Student: The target is a WGR domain-containing protein from Desulfuromonadia.

Target sequence: MSATSRFTSYCRCQLVLINPALNRRRIYFLEICQGLFHVVLFRAWGRIGYRVRCKEEWYPKIEDAVKEANRLYREKTRKGYRETSHY

Starting minibinder sequence: MKKYYYIAEYAGTVMVDGMPRREFHQESKDFTAKSKKDLKEKIEEIAKEAKRIHFRDYGDFFDYKFGVFVYDENGEEVASVDAFEGKVIFN

Predicted starting complex, target first:
């Protein structure tokens, strides 16, 4: 449970990359949820306001999904994506 | 006078041919407001309308989450709406 571990369990976050000078508005949504017989890492991404691409990746254990979610979170934040507020 | 835009997002699980599928939907529009009071009132209306559209189009799905996030022209989040209470929260 370090400050670098955004995901520790079933949760979600929304990241945005906004650069007005380049007219860039992008969204990246990450969520870990429970599937029927597996843990689901759900991703949605694309241009804000447009239809997003979605992908479910299935994992046998939550720890595996958490590891991948944190890797993706770090990758996106390194590229300038910033997290929206939680609700 | 000042320019803003919002993202209204919807996440939920739907049953497709007997199988659960996680879905994410969003909409966004630019808008303006001349004061913080005007901004708050517009955000309240945006959230109300976005919620109405969501229920019209998607209904009550499992593990439903709804949110509205407001950005200024520099890309900074200035407000959000609590999906459960519908309350506008300024940053």
């Amino acid at each position: 449970m370090s400050a670098t571990s955004r995901f520790t369990s079933y949760c979600r976050c929304q990241l945005v990359l906004i650069n007005p000078a380049l007219n860039r508005r992008r969204i990246y949504f990450l969520e870990i949820c429970q599937g029927l017989f597996h843990v689901v890492l759900f991703r949605a991404w694309g241009r804000i306001g447009y239809r997003v691409r979605c992908k479910e990746e299935w994992y046998p254990k939550i720890e595996d999904a958490v590891k991948e979610a944190n890797r993706l979170y770090r990758e996106k934040t390194r590229k300038g994506y910033r997290e929206t507020s939680h609700y | 006078m000042k320019k803003y835009y919002y993202i209204a997002e919807y996440a939920g699980t739907v049953m497709v041919d007997g199988m659960p599928r996680r879905e994410f939907h969003q909409e966004s529009k630019d808008f303006t407001a001349k004061s913080k009071k005007d901004l708050k009132e517009k955000i309240e209306e945006i959230a109300k309308e976005a919620k109405r559209i969501h229920f019209r189009d998607y209904g009550d799905f499992f593990d439903y989450k709804f949110g509205v996030f407001v950005y200024d022209e520099n890309g900074e989040e200035v407000a959000s709406v609590d999906a459960f209470e519908g309350k506008v929260i300024f940053n």

Tutor: Every structure and every effect on binding discussed here is computed, not measured.

Student: Binder Ser28, on strand 2, rests against the target's Ile48. What does Ser28 to Leu do?

Tutor: It brings a large predicted loss, so the starting design remains the incumbent. Leucine still meets Ile48, but the salt bridge between binder Asp30 and target Arg25 disappears. The extra bulk may disturb that neighbouring pair.

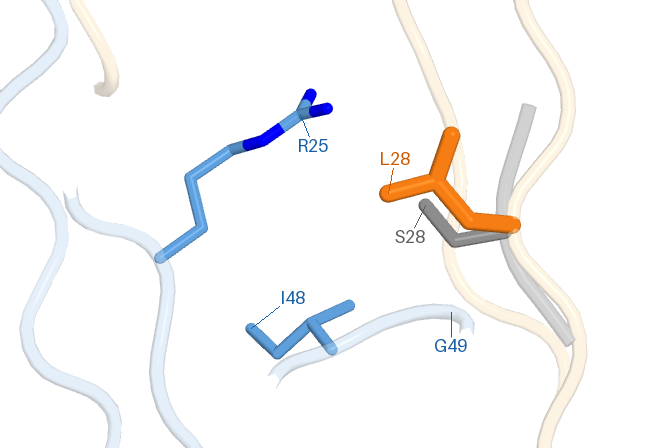
Ser28 to Leu, with the old side chain gray, the new one orange, and target Arg25, Ile48 and Gly49 blue. Only one of the repeated predictions is pictured each time, with dashes for its possible hydrogen bonds; some don't hold up in repeat predictions, and the text doesn't count them.

Student: Binder Phe66, on strand 3, has no lasting contact with the target. What about Phe66 to Val?

Tutor: That is a predicted gain, and the variant becomes the incumbent. Valine only grazes target Tyr87, too little to explain the result. Its β-branched shape may suit the strand.

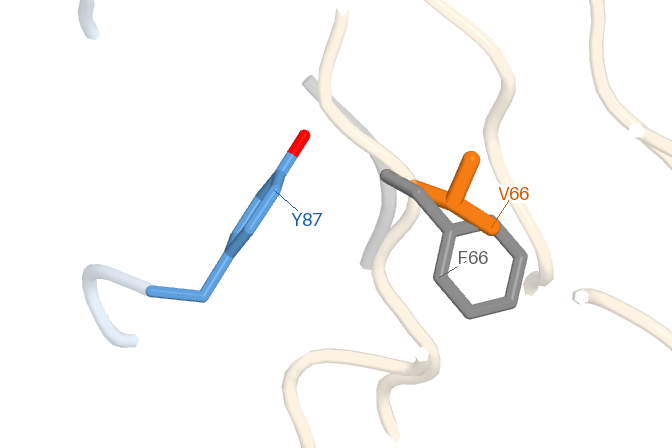
Phe66 to Val, shown with target Tyr87.

Student: On strand 4, binder Ser80 just brushes target Ser85. How does Ser80 to Glu fare?

Tutor: Predicted binding is essentially unchanged, and serine stays. Glutamate lies against target His86 and hydrogen-bonds to its backbone, but the cost of restraining a flexible, well-hydrated side chain may cancel the benefit.

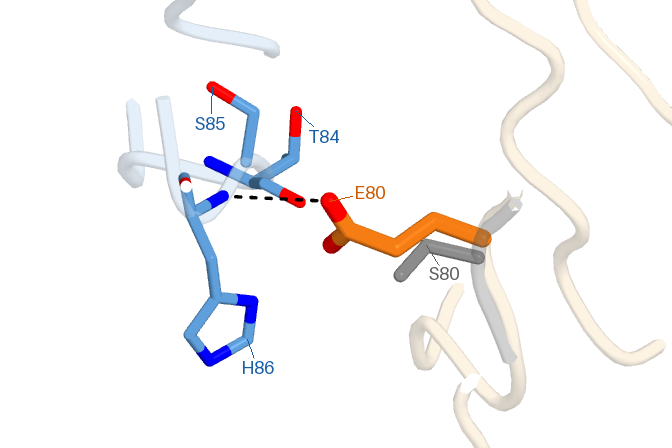
Ser80 to Glu, with target Thr84, Ser85 and His86.

Student: Binder Ala11, on strand 1, scarcely reaches target Arg12. What happens with Ala11 to Leu?

Tutor: A predicted gain follows, so Leu11 joins Val66 in the incumbent. Leucine settles against target Arg12 and Phe29, while binder Met19 picks up a contact with target Trp58. The longer side chain probably covers nonpolar surface that alanine leaves open.

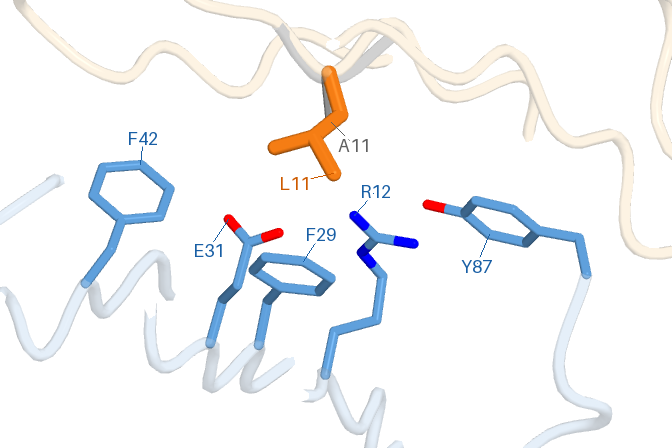
Ala11 to Leu, among target Arg12, Phe29, Glu31, Phe42 and Tyr87.

Student: Binder Tyr71, on strand 3, lies over target Val16 and Ile18. And Tyr71 to Thr?

Tutor: The predicted loss is large, and tyrosine is kept. Threonine makes no stable contact and the binder shifts position. Binder Tyr5 and Asp30 both lose target Arg25, and binder Met19 leaves target Trp58. The ring seems to brace this side of the interface across a gap that threonine cannot span.

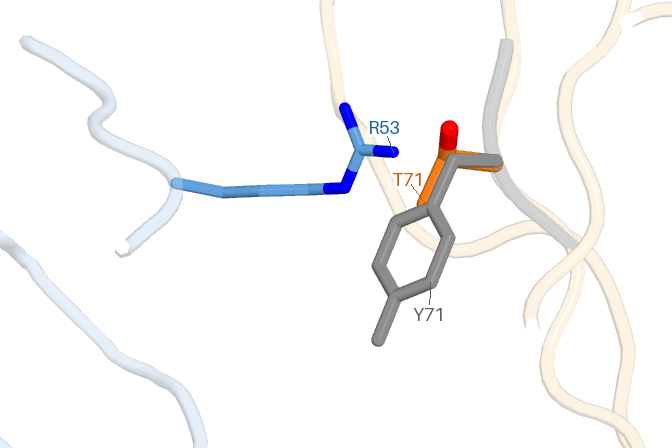
Tyr71 to Thr, with the old binder laid onto the new pose and target Arg53 drawn.

Student: Binder Gln26, on strand 2, hydrogen-bonds to the backbone of target Arg47, Gly49 and Tyr50, and nestles against Ile48, Gly49 and Val52. What does Gln26 to Asn give?

Tutor: The prediction is about level, so the incumbent stands. Asparagine keeps the bonds to Gly49 and Tyr50 but gives up the Arg47 bond and the packing, and binder Met19 parts from target Trp58. A shorter amide apparently fits this loop well enough.

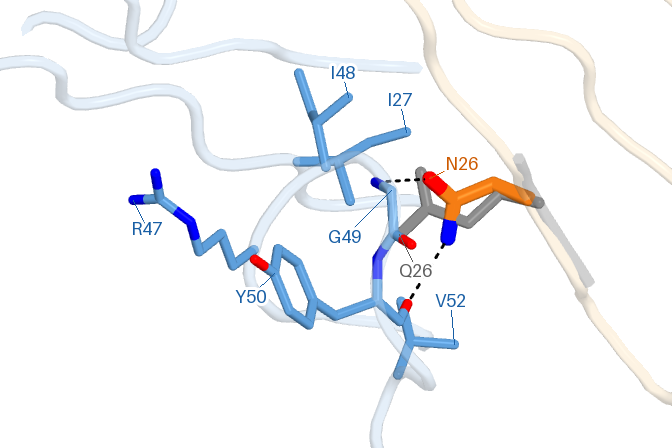
Gln26 to Asn, beside target Arg47, Ile48, Gly49, Tyr50 and Val52.

Student: Binder Phe24, also on strand 2, sits among target Ile27, Phe29, Phe42, Ala44 and Val52. What comes of Phe24 to Lys?

Tutor: A large predicted loss, and the swap is dropped. The binder can no longer be placed reliably, so its new contacts are unknown. The likely trouble is putting a charge on a hydrophobic patch while removing the ring that covers it.

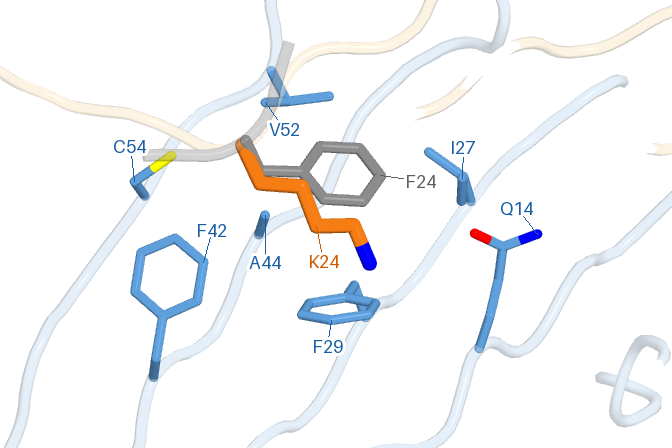
Phe24 to Lys, laid onto the earlier design's pose, with target residues including Ile27, Phe29, Phe42 and Ala44.

Student: And Phe24 to Tyr, on that same patch?

Tutor: This variant is predicted to bind about as well as the incumbent, which keeps phenylalanine. Tyrosine retains the ring's contacts except Val52 and hydrogen-bonds to target Gln14. Binder Tyr5 gains target Ile18 and binder Phe69 gains target Thr84, while binder Met19 loses target Trp58 and binder Gln26 loses its packing against target Gly49. The ring appears to be what matters, with the hydroxyl merely tolerated.

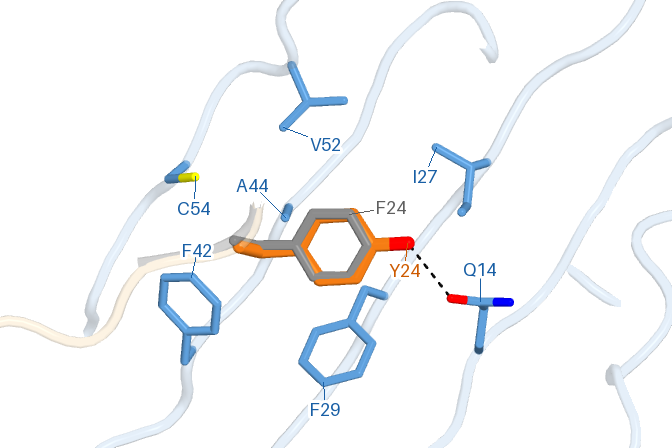
Phe24 to Tyr, with target residues including Gln14, Ile27, Phe29, Phe42 and Ala44.

Student: Back at binder Gln26, which holds the target loop's backbone, what about Gln26 to Tyr?

Tutor: It produces a large predicted loss, so glutamine stays. The same backbone hydrogen bonds form, and tyrosine lies against target Ile48, Tyr50 and Val52. Those contacts don't explain the drop, though the ring may be harder to accommodate than an amide.

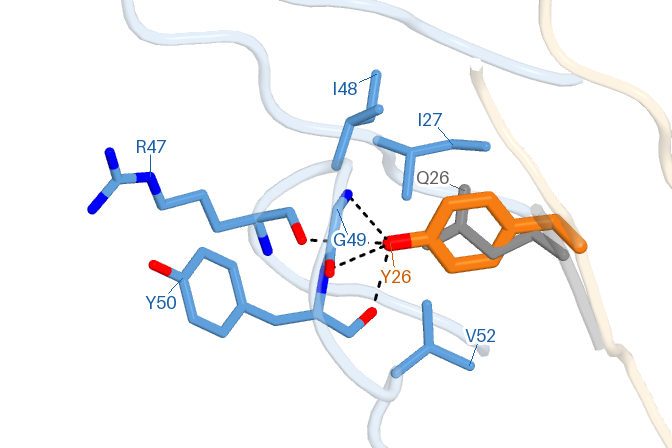
Gln26 to Tyr, beside target Arg47, Ile48, Gly49, Tyr50 and Val52.

Student: Binder Arg22, on strand 2, forms a salt bridge with target Glu31, leans on Phe42 and makes a backbone hydrogen bond to Glu56. It also sits near the target's like-charged Arg12. How does Arg22 to Ala turn out?

Tutor: As a large predicted loss, which leaves arginine in place. Alanine keeps only the Phe42 contact, and binder Met19 loses target Trp58. The bonds to Glu31 and Glu56 seem to be worth more than relief from any repulsion by Arg12.

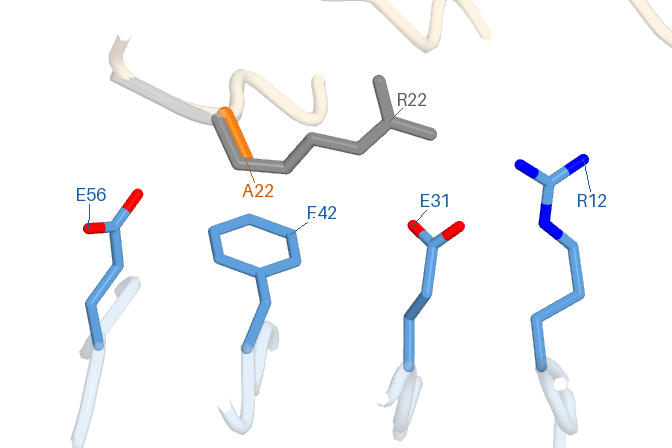
Arg22 to Ala, with target Arg12, Glu31, Phe42 and Glu56.

Student: What if the binder's amide at the target loop is replaced through Gln26 to Lys?

Tutor: The incumbent holds, because the predicted loss is large. No trustworthy arrangement of the complex emerges, so any explanation is tentative. Unlike an amide, lysine's charged tip cannot accept hydrogen bonds, and it may be unwelcome near target Arg47.

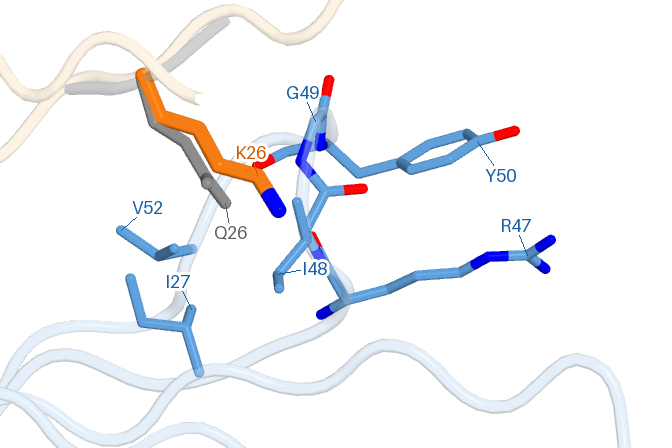
Gln26 to Lys, laid onto the earlier design's pose, beside target Arg47, Ile48, Gly49 and Tyr50.

Student: Binder Glu9, on strand 1, hydrogen-bonds to target Gln14. What does Glu9 to Thr do?

Tutor: It yields a predicted gain and enters the incumbent alongside Leu11 and Val66. Threonine bonds to target Tyr87 instead, and binder Phe69 gains contact with target Gln14 and Thr84, although binder Met19 loses target Trp58. A short, uncharged side chain may let the surfaces close together without burying a carboxylate.

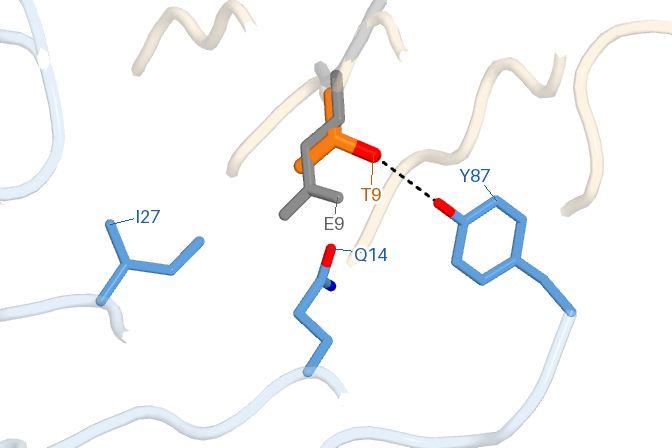
Glu9 to Thr, with target Gln14, Ile27 and Tyr87.

Student: Asn74, in a binder loop, skims target Pro20. What about Asn74 to Ser?

Tutor: There is no real predicted change, so asparagine remains. Serine meets Pro20 just as lightly, suggesting that neither contributes much.

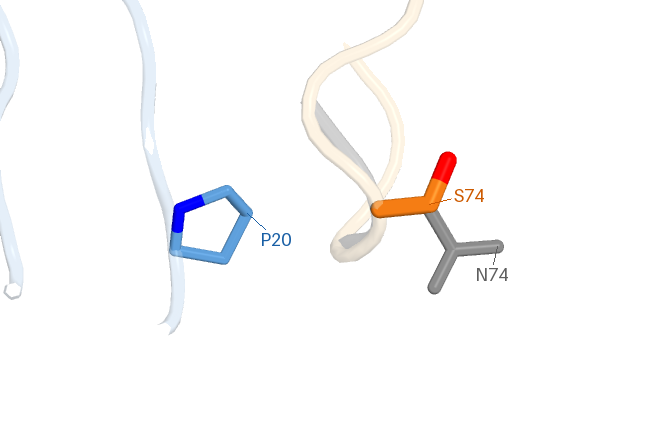
Asn74 to Ser, shown with target Pro20.

Student: Asn91, at the binder's C-terminus, has a glancing contact with target Ser85. And Asn91 to Thr?

Tutor: The swap is neutral in the predictions and isn't carried forward. Threonine also only brushes Ser85, probably too peripherally to matter.

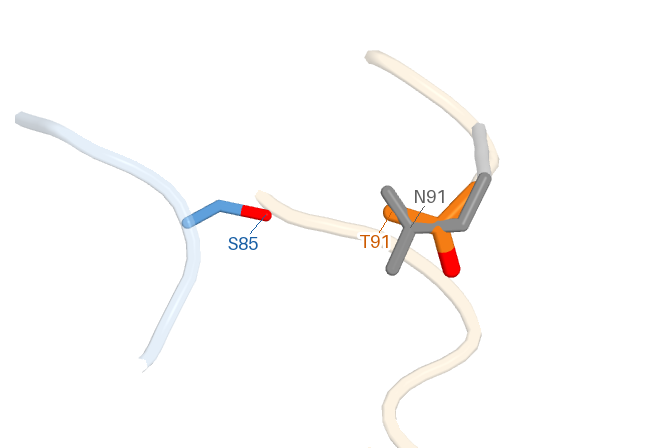
Asn91 to Thr, shown with target Ser85.

Student: Binder Tyr5, on strand 1, rests on target Ile18 and Arg25. How does Tyr5 to Asp compare?

Tutor: Predicted binding holds roughly steady, and the incumbent keeps tyrosine. Aspartate trades that packing for a salt bridge with Arg25, while binder Asp30 loses its own. Binder Ser28 leaves target Ile48 and hydrogen-bonds to Arg25. The arginine's new partners plausibly make up for what is lost.

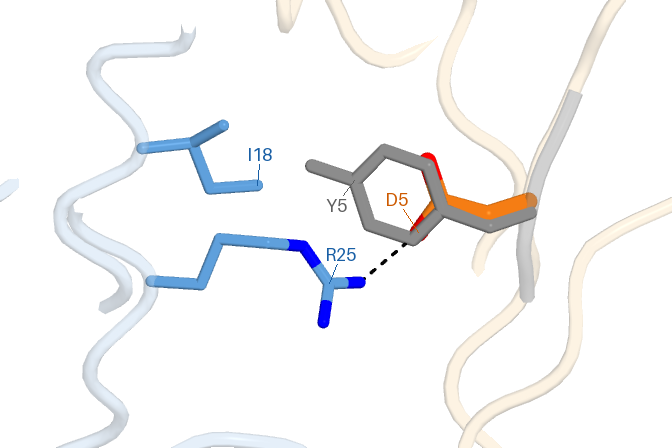
Tyr5 to Asp, with target Ile18 and Arg25.

Student: Binder Glu27, on strand 2, only grazes target Gly49. What follows from Glu27 to Ser?

Tutor: Neither a predicted gain nor a loss, so glutamate stays. Serine has the same faint contact, and the side chain here seems to play little part.

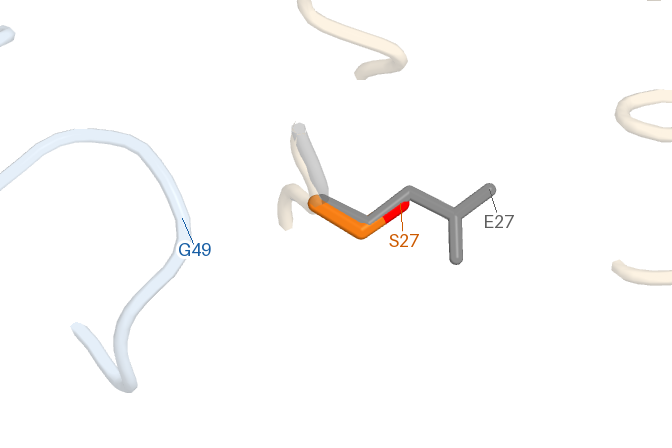
Glu27 to Ser, shown with target Gly49.

Student: Which variant is best overall?

Tutor: The incumbent carrying Phe66 to Val, Ala11 to Leu and Glu9 to Thr. It shows a large predicted gain over the start, and its interface is modelled with confidence.

Its sequence: MKKYYYIATYLGTVMVDGMPRREFHQESKDFTAKSKKDLKEKIEEIAKEAKRIHFRDYGDFFDYKVGVFVYDENGEEVASVDAFEGKVIFN

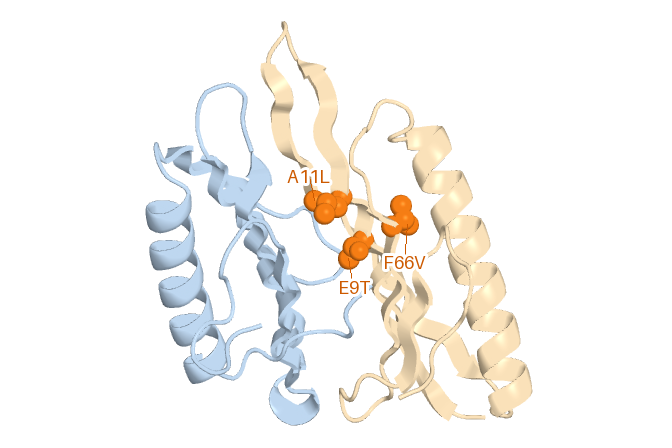
The whole final complex, with the target pale blue, the binder pale orange and the side chains that differ from the start as orange spheres.

Student: So what does this target want from a binder?

Tutor: The predictions favor three anchors on binder strand 2: arginine at 22 to pair with target Glu31, an aromatic ring at 24 for the hydrophobic patch around target Phe29 and Phe42, and a neutral amide at 26 for the backbone of target Gly49 and Tyr50. On strand 3, they favor tyrosine at 71 over target Val16 and Ile18.

Around those anchors, they prefer leucine at binder position 11, threonine at 9 and valine at 66, the last for reasons the contacts leave unclear. Keeping an acidic partner for target Arg25 also appears useful.

They disfavor lysine at 24 or 26, a bulky ring at 26, leucine at 28, and cutting back the side chains at 22 or 71. The swaps at binder positions 27, 74, 80 and 91 leave predicted binding much as it is, even where one adds a hydrogen bond.